User: What is the target, and where does the binder sit?

Reply: It is a phosphoglycolate phosphatase from Succinivibrionaceae. The site spans helical surface and adjoining loop, mixing hydrophobic and charged side chains.

User: Here is the target sequence: MNRFDAVLFDLDGTLLDTAPDLIASCNHTLEMFNLPPVEKELLMTKVTAGMREMLKLGIEPQKQALYDIDGKMRTTFANYYTEHINDYTRAFDGIEDLIGSLRDNSIKSAVVTNKYEHMALRLMSKFDFATDFELILGCDSTSHSKPHPEPLLKAMESIGVSPDKTLYVGDHLNDIKAARAAGCKSCVALWGYGINECADPATWNSDYSACDVYALKELIFT

And the starting design, an 84-residue minibinder: FSEEDLERFRRDAALILGPEKMRELLATLRRRRAAGASDAELDEVVRDWLFTAAYRRGYRETLRKAAERGQIGKLIRYVRRLAD

The predicted pose of the binder on its target:
């Protein structure tokens, strides 16, 4: 009998390696505003924090008030990213096999991401395995985003699964907090980006962790 | 495409998009072609609209079945060609 009735996933840094396209979009935007590019290693530390925090890395703190970071810059970033959404983005190794195995075993799957819904839908459309997800929710699909439990609660209600039989997989502390608050089990995707912002996943108090997608698959199908 | 496949693609596209979104998509494809868009660029527009419509209108299962048959690419090309 299945250990879980559903597995819900974060997108960035869990299903898809999106950082290269986010970095390219950030540096394109900085260039459009006559600012120098930021080294990718530094931008990697903010890919989970979002467009605003990535852009701020390219602007001296004392000058940030001079730029329309939340307006024109954010719009430029979002437009470029949307038009180039999967130039370099690929699924992490093992993801297609895992999602197919969930379907083949009647385990429901869905995406719950802090990416905007329209970006998430556009990006996921590039991958045929995405058709196996019951639902794709972005940060603007609900009134509150992760670490608030609302998007996970909405997803579980919509697909008709119980929190105690649901696993949420994500790479960031906010994913673990959202899962705990929603009453479902959590697994840290150690192959993702979130450890760049929070130094020790052992302190996140998740139910599980997995070093790669294959270890996650073994965990699910014990 | 076989006659059976063409009927299936017509039905799937109609269910997923509905008449209003179908008209809007075809108009969009024609404008972009007139502006010089390639077949590949138009296929990407169709893919985006089909996927978004399936999830928002509740026809995800229709799209998933096309994927099981290995026919997502063919469905996309079918819709693009309707704008020709």
């Amino acid at each position: 009998m299945n250990r879980f009735d559903a597995v819900l996933f974060d997108l960035d840094g869990t299903l898809l390696d999106t950082a290269p396209d986010l970095i390219a979009s950030c540096n394109h935007t900085l260039e459009m505003f006559n600012l120098p590019p930021v080294e990718k290693e530094l931008l990697m530390t903010k890919v989970t924090a979002g467009m605003r925090e990535m852009l701020k890395l390219g602007i001296e703190p004392q000058k940030q008030a001079l730029y329309d970071i939340d307006g024109k810059m954010r719009t430029t970033f979002a437009n470029y990213y949307t038009e180039h959404i999967n130039d370099y983005t690929r699924a992490f190794d093992g993801i297609e096999d895992l999602i197919g195995s969930l379907r083949d075993n009647s385990i429901k799957s869905a995406v719950v991401t802090n990416k905007y819904e329209h970006m998430a839908l556009r990006l996921m459309s590039k991958f045929d395995f995405a058709t196996d997800f019951e639902l794709i929710l972005g940060c603007d699909s609900t009134s509150h985003s992760k670490p608030h439990p609302e998007p996970l609660l909405k997803a579980m209600e919509s697909i008709g699964v119980s929190p105690d039989k649901t696993l949420y997989v994500g790479d960031h502390l906010n994913d673990i907090k959202a899962a705990r608050a929603a009453g479902c089990k959590s697994c840290v995707a150690l192959w993702g980006y979130g450890i760049n912002e929070c130094a020790d996943p052992a302190t996140w108090n998740s139910d599980y962790s997995a070093c790669d997608v294959y270890a996650l698959k073994e965990l699910i199908f014990t | 495409f076989s006659e059976e496949d063409l009927e299936r693609f017509r039905r799937d596209a109609a269910l997923i998009l509905g008449p209003e979104k179908m008209r809007e998509l075809l108009a969009t494809l024609r404008r972009r072609r007139a502006a010089g868009a390639s077949d590949a660029e138009l296929d990407e527009v169709v893919r985006d609209w089909l996927f978004t419509a399936a999830y928002r209108r509740g026809y995800r299962e229709t799209l998933r079945k096309a994927a099981e048959r290995g026919q997502i690419g063919k469905l996309i090309r079918y819709v693009r060609r309707l704008a020709d």

How are mutants judged?

Reply: Each is compared with the incumbent, the best design so far. All structures and effects on binding are computed, not measured.

User: Binder Arg64, in helix 4, rests on target Thr131, near the like-charged Arg103. Quick check on Arg64→Glu: gain, loss, or wash?

Reply: A large predicted loss, with no reliable docked arrangement. Relieving repulsion sounds helpful, but glutamate may fare worse beside the target's acidic Asp132.

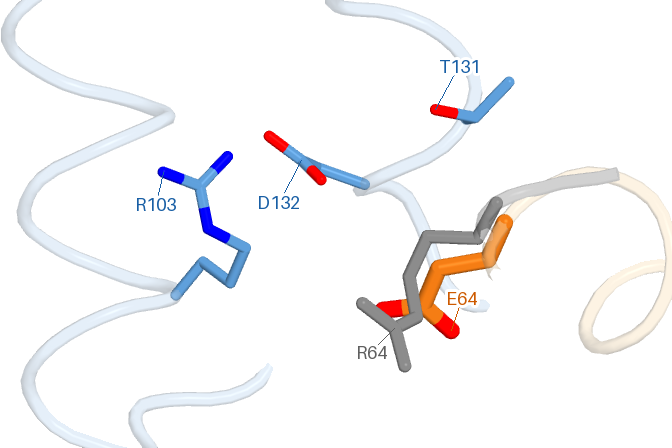
Arg64→Glu near Arg103, Thr131 and Asp132, with the old side chain gray, the new one orange and target residues blue. In every panel, a dashed line is a polar contact in that particular model; the text follows the consensus of the predictions, so the two can differ.

User: Binder Tyr55, in helix 3, lies against target Leu121, Leu135 and Ile136 and hydrogen-bonds to the backbone of Ala130 and Phe133. Does Tyr55→Gln strengthen binding?

Reply: No, predicted binding weakens. Glutamine keeps the leucines but loses Ile136 and the hydrogen bonds, though binder Ile72 now meets target Asp128. A polar side chain probably suits this hydrophobic patch poorly.

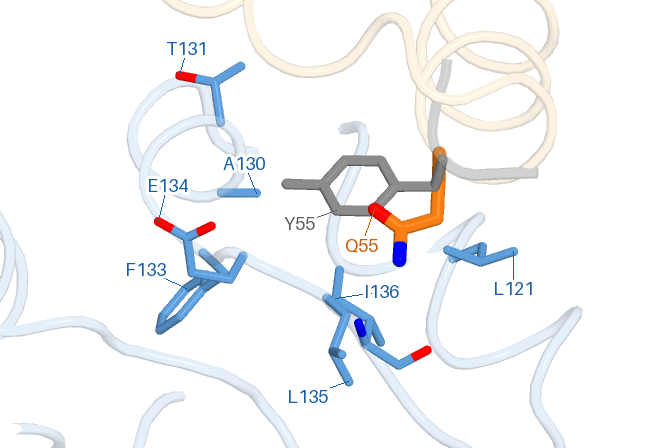
Tyr55→Gln beside target Leu121, Leu135 and Ile136.

User: Binder Arg56, in helix 3, forms a salt bridge with target Glu117. Arg56→Ala: keep or toss?

Reply: Toss; modelled binding worsens. Alanine makes no lasting target contact, and the missing charge pair is the likely cost.

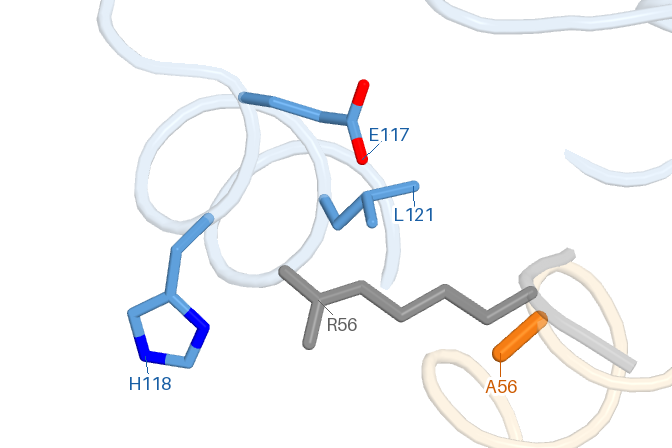
Arg56→Ala near target Glu117, His118 and Leu121.

User: Binder Phe51, in helix 3, nestles against target Leu121, Met124, Ser125, Ala130 and Ile136. Phe51→Gln: gain, loss, or wash?

Reply: A large predicted loss, leaving the binder's placement uncertain. Glutamine presumably cannot replace the ring's broad nonpolar face.

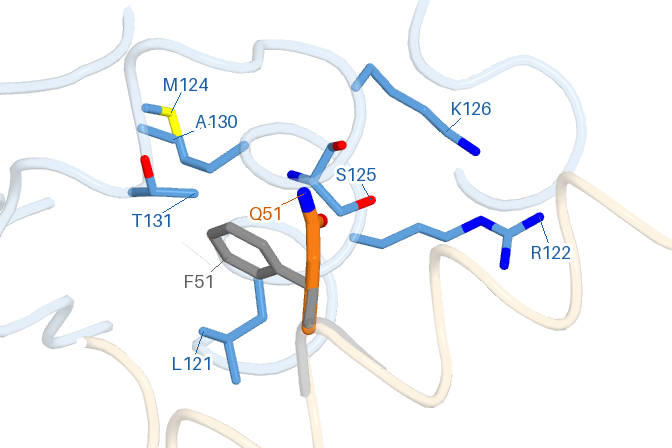
Phe51→Gln, overlaid on the incumbent's pose, near target Leu121, Met124, Ser125 and Ala130.

User: Binder Arg47, in helix 3, touches target Ser125 and Lys126, hydrogen-bonds to the Ser125 backbone and pairs with Asp128. Does Arg47→Lys strengthen binding?

Reply: No, it is predicted to weaken. Lysine only grazes Ser125 and Lys126, without the hydrogen bond or salt bridge. Arginine's longer reach and forked tip seem to matter beyond its charge.

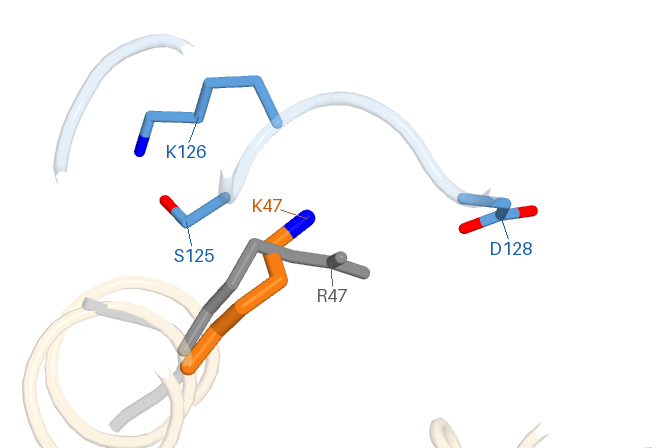
Arg47→Lys beside target Ser125, Lys126 and Asp128.

User: Back to binder Phe51, on the patch around target Met124 and Ile136. Phe51→Leu: keep or toss?

Reply: Toss; predicted binding is far worse, with no dependable pose. Hydrophobicity alone appears insufficient, so the ring's size or flatness may count.

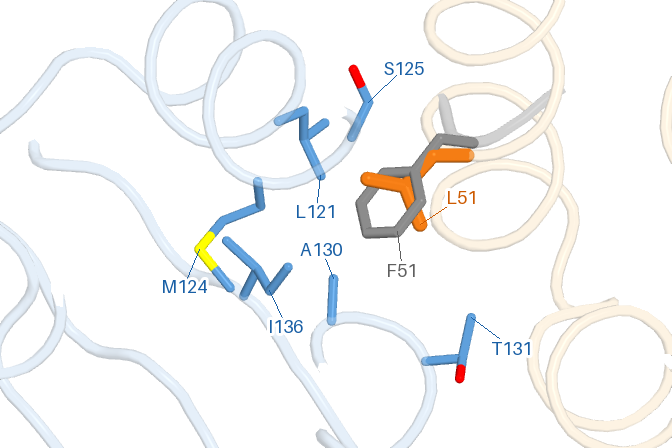
Phe51→Leu near target Leu121, Met124, Ala130 and Ile136.

User: Binder Glu44, in helix 3, makes a salt bridge with target Lys126. Quick check on Glu44→Lys: gain, loss, or wash?

Reply: A computed loss. Lysine hardly reaches Lys126, and binder Tyr55 loses target Leu135. Turning attraction into repulsion probably explains it.

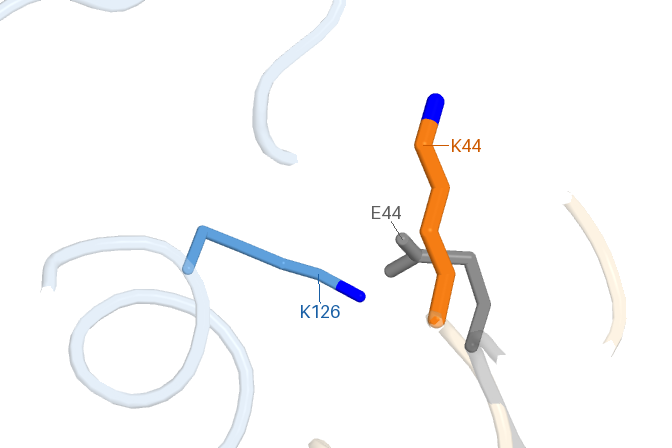
Glu44→Lys opposite target Lys126.

User: Binder Asp48, in helix 3, leans on target Arg122 and forms a salt bridge with it. Does Asp48→Glu strengthen binding?

Reply: Yes, in the prediction, and this mutant becomes the incumbent. Glutamate keeps the same contacts, while binder Arg56 gains target Leu121 and binder Arg47 loses Lys126. The extra length may let the charges pair more comfortably.

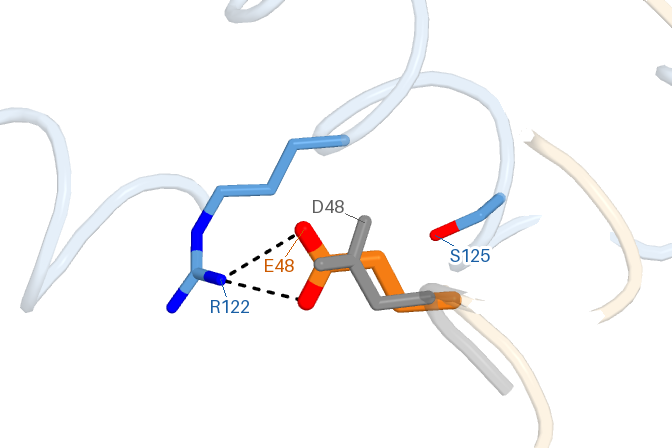
Asp48→Glu beside target Arg122 and Ser125.

User: Binder Ala67, in helix 4, just brushes target Thr131. Ala67→His: keep or toss?

Reply: Either; predicted binding stays about the same, so the incumbent keeps alanine. Histidine settles against Asp128 and Thr131, but added contact need not bring added benefit.

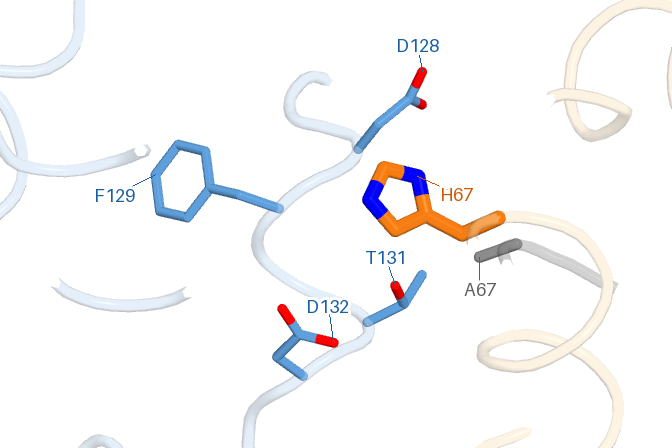
Ala67→His near target Asp128 and Thr131.

User: Binder Tyr55 has its ring on target Leu121, Leu135 and Ile136, plus those backbone hydrogen bonds. Tyr55→Phe: gain, loss, or wash?

Reply: A predicted gain, carried forward with Glu48. Phenylalanine gives up the hydrogen bonds but keeps the packing and adds Phe133. Binder Phe51 trades Met124 and Ile136 for Thr131, binder Arg60 also leans on Thr131, and binder Arg56 leaves Leu121. The ring seems to be what matters, and the hydroxyl may not repay the cost of shedding its water.

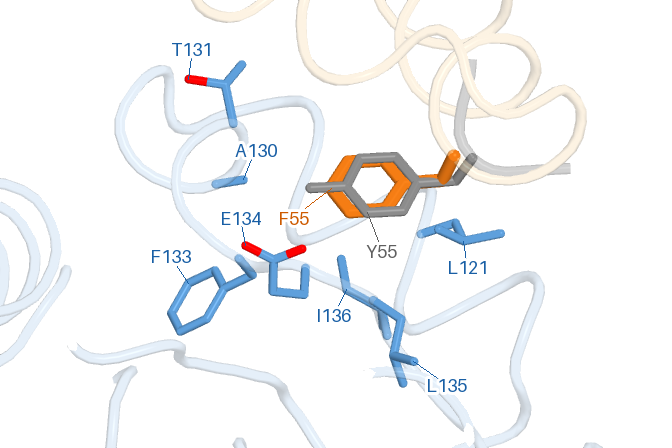
Tyr55→Phe among target Leu121, Phe133, Leu135 and Ile136.

User: Binder Phe51 now rests on target Ser125 and Thr131. Does Phe51→Val strengthen binding?

Reply: No, modelled binding weakens. Valine reaches only Ser125, and binder Ile72 loses target Asp128. Like glutamine and leucine, it probably covers too little surface. The drop is milder than theirs, but the incumbent differs too.

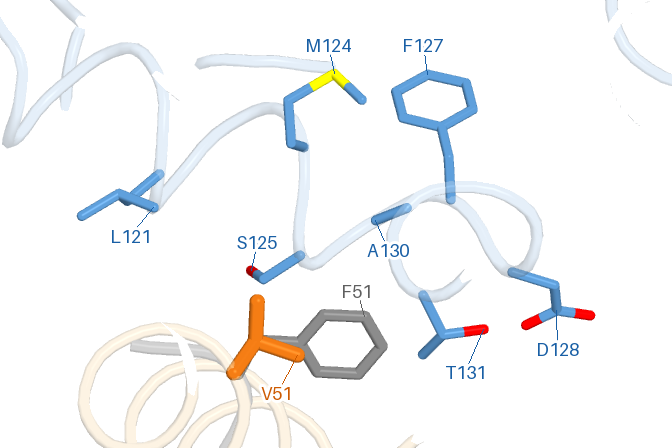
Phe51→Val near target Ser125 and Thr131.

User: Binder Phe55 contacts target Leu121, Phe133, Leu135 and Ile136. Phe55→Val: keep or toss?

Reply: Toss; predicted binding falls sharply. Valine holds no stable target contact, and binder Arg60 stops packing against Phe133. Binder Phe51 regains Met124 and Ile136, and Arg47 regains Lys126, without rescuing it. Valine looks too short to reach the patch, which even glutamine partly does.

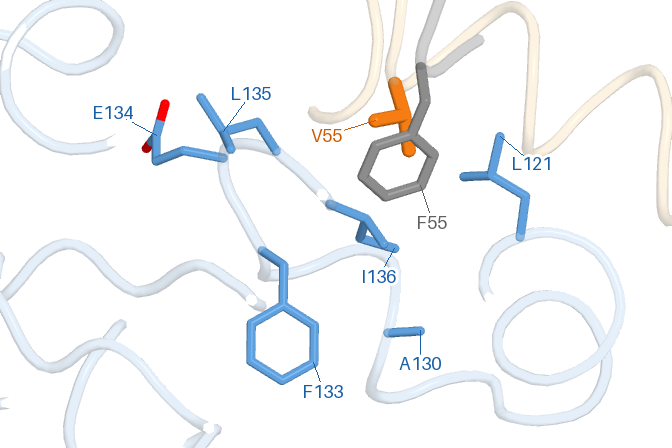
Phe55→Val facing target Leu121, Phe133, Leu135 and Ile136.

User: Binder Phe1, in the N-terminal loop, has no persistent target contact. Quick check on Phe1→Met: gain, loss, or wash?

Reply: A computed gain, so Met1 joins the incumbent. Methionine makes no lasting contact either, so the interface does not explain the result.

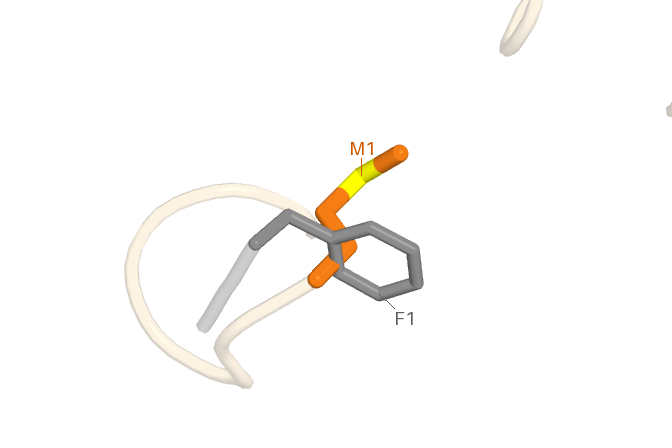
Phe1→Met, with no target residue close enough to draw.

User: Binder Arg60, in helix 4, lies along target Thr131, Phe133 and Glu134, hydrogen-bonding to the Thr131 and Phe133 backbone and pairing with Glu134. Does Arg60→Leu strengthen binding?

Reply: No, weaker binding is expected. Leucine only touches Glu134, and binder Phe55 shifts from Leu135 to Ala130. A hydrocarbon side chain offers neither hydrogen bonds nor charge, which likely accounts for the drop.

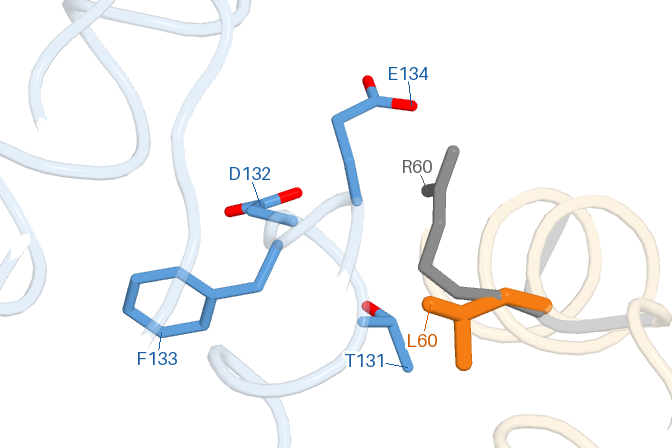
Arg60→Leu beside target Thr131, Phe133 and Glu134.

User: In the incumbent, binder Arg56 pairs with target Glu117 and again touches Leu121. Arg56→Met: keep or toss?

Reply: Toss; predicted binding worsens. Methionine keeps Leu121 but loses the salt bridge, and binder Arg60 stops packing against Thr131. Together with alanine, this suggests the charge is needed.

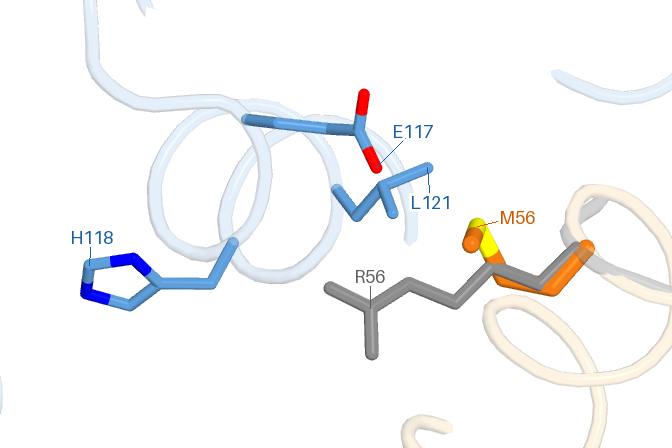
Arg56→Met near target Glu117 and Leu121.

User: Which design comes out best?

Reply: The one carrying Phe1→Met + Asp48→Glu + Tyr55→Phe. It is predicted to bind far better than the start, with a confidently modelled interface.

Its sequence is: MSEEDLERFRRDAALILGPEKMRELLATLRRRRAAGASDAELDEVVREWLFTAAFRRGYRETLRKAAERGQIGKLIRYVRRLAD

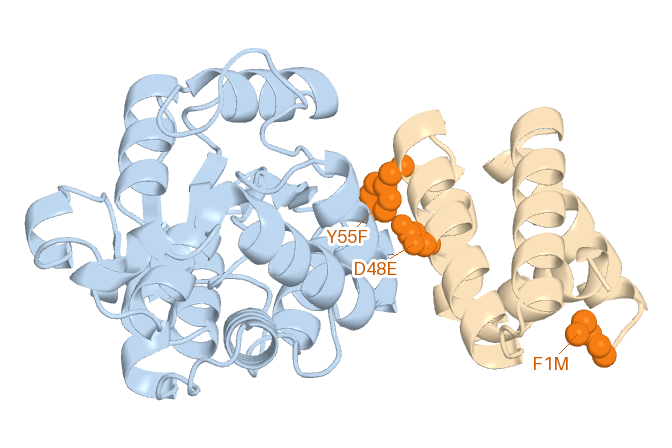
The final complex, with the target pale blue, the binder pale orange and the changed side chains as orange spheres.

User: What does this target want from a binder?

Reply: The predictions favor aromatic rings on helix 3, surrounded by matched charges. Binder Phe55 covers target Leu121, Leu135 and Ile136, doing better than tyrosine, while Phe51 covers Ser125, Ala130 and Thr131.

Around them, the favored pairs are binder Glu44 with target Lys126, Glu48 with Arg122, Arg47 with Asp128, Arg56 with Glu117, and Arg60 with Glu134. Arg47 and Arg60 also hydrogen-bond to the target backbone, and Arg64 is worth keeping against Thr131 despite nearby Arg103. Position 67 tolerates histidine, and Met1 is favored for no evident reason.

The predictions argue against smaller, nonaromatic side chains at 51 and 55, lysine at 47, uncharged residues at 56 and 60, and reversed charges at 44 and 64.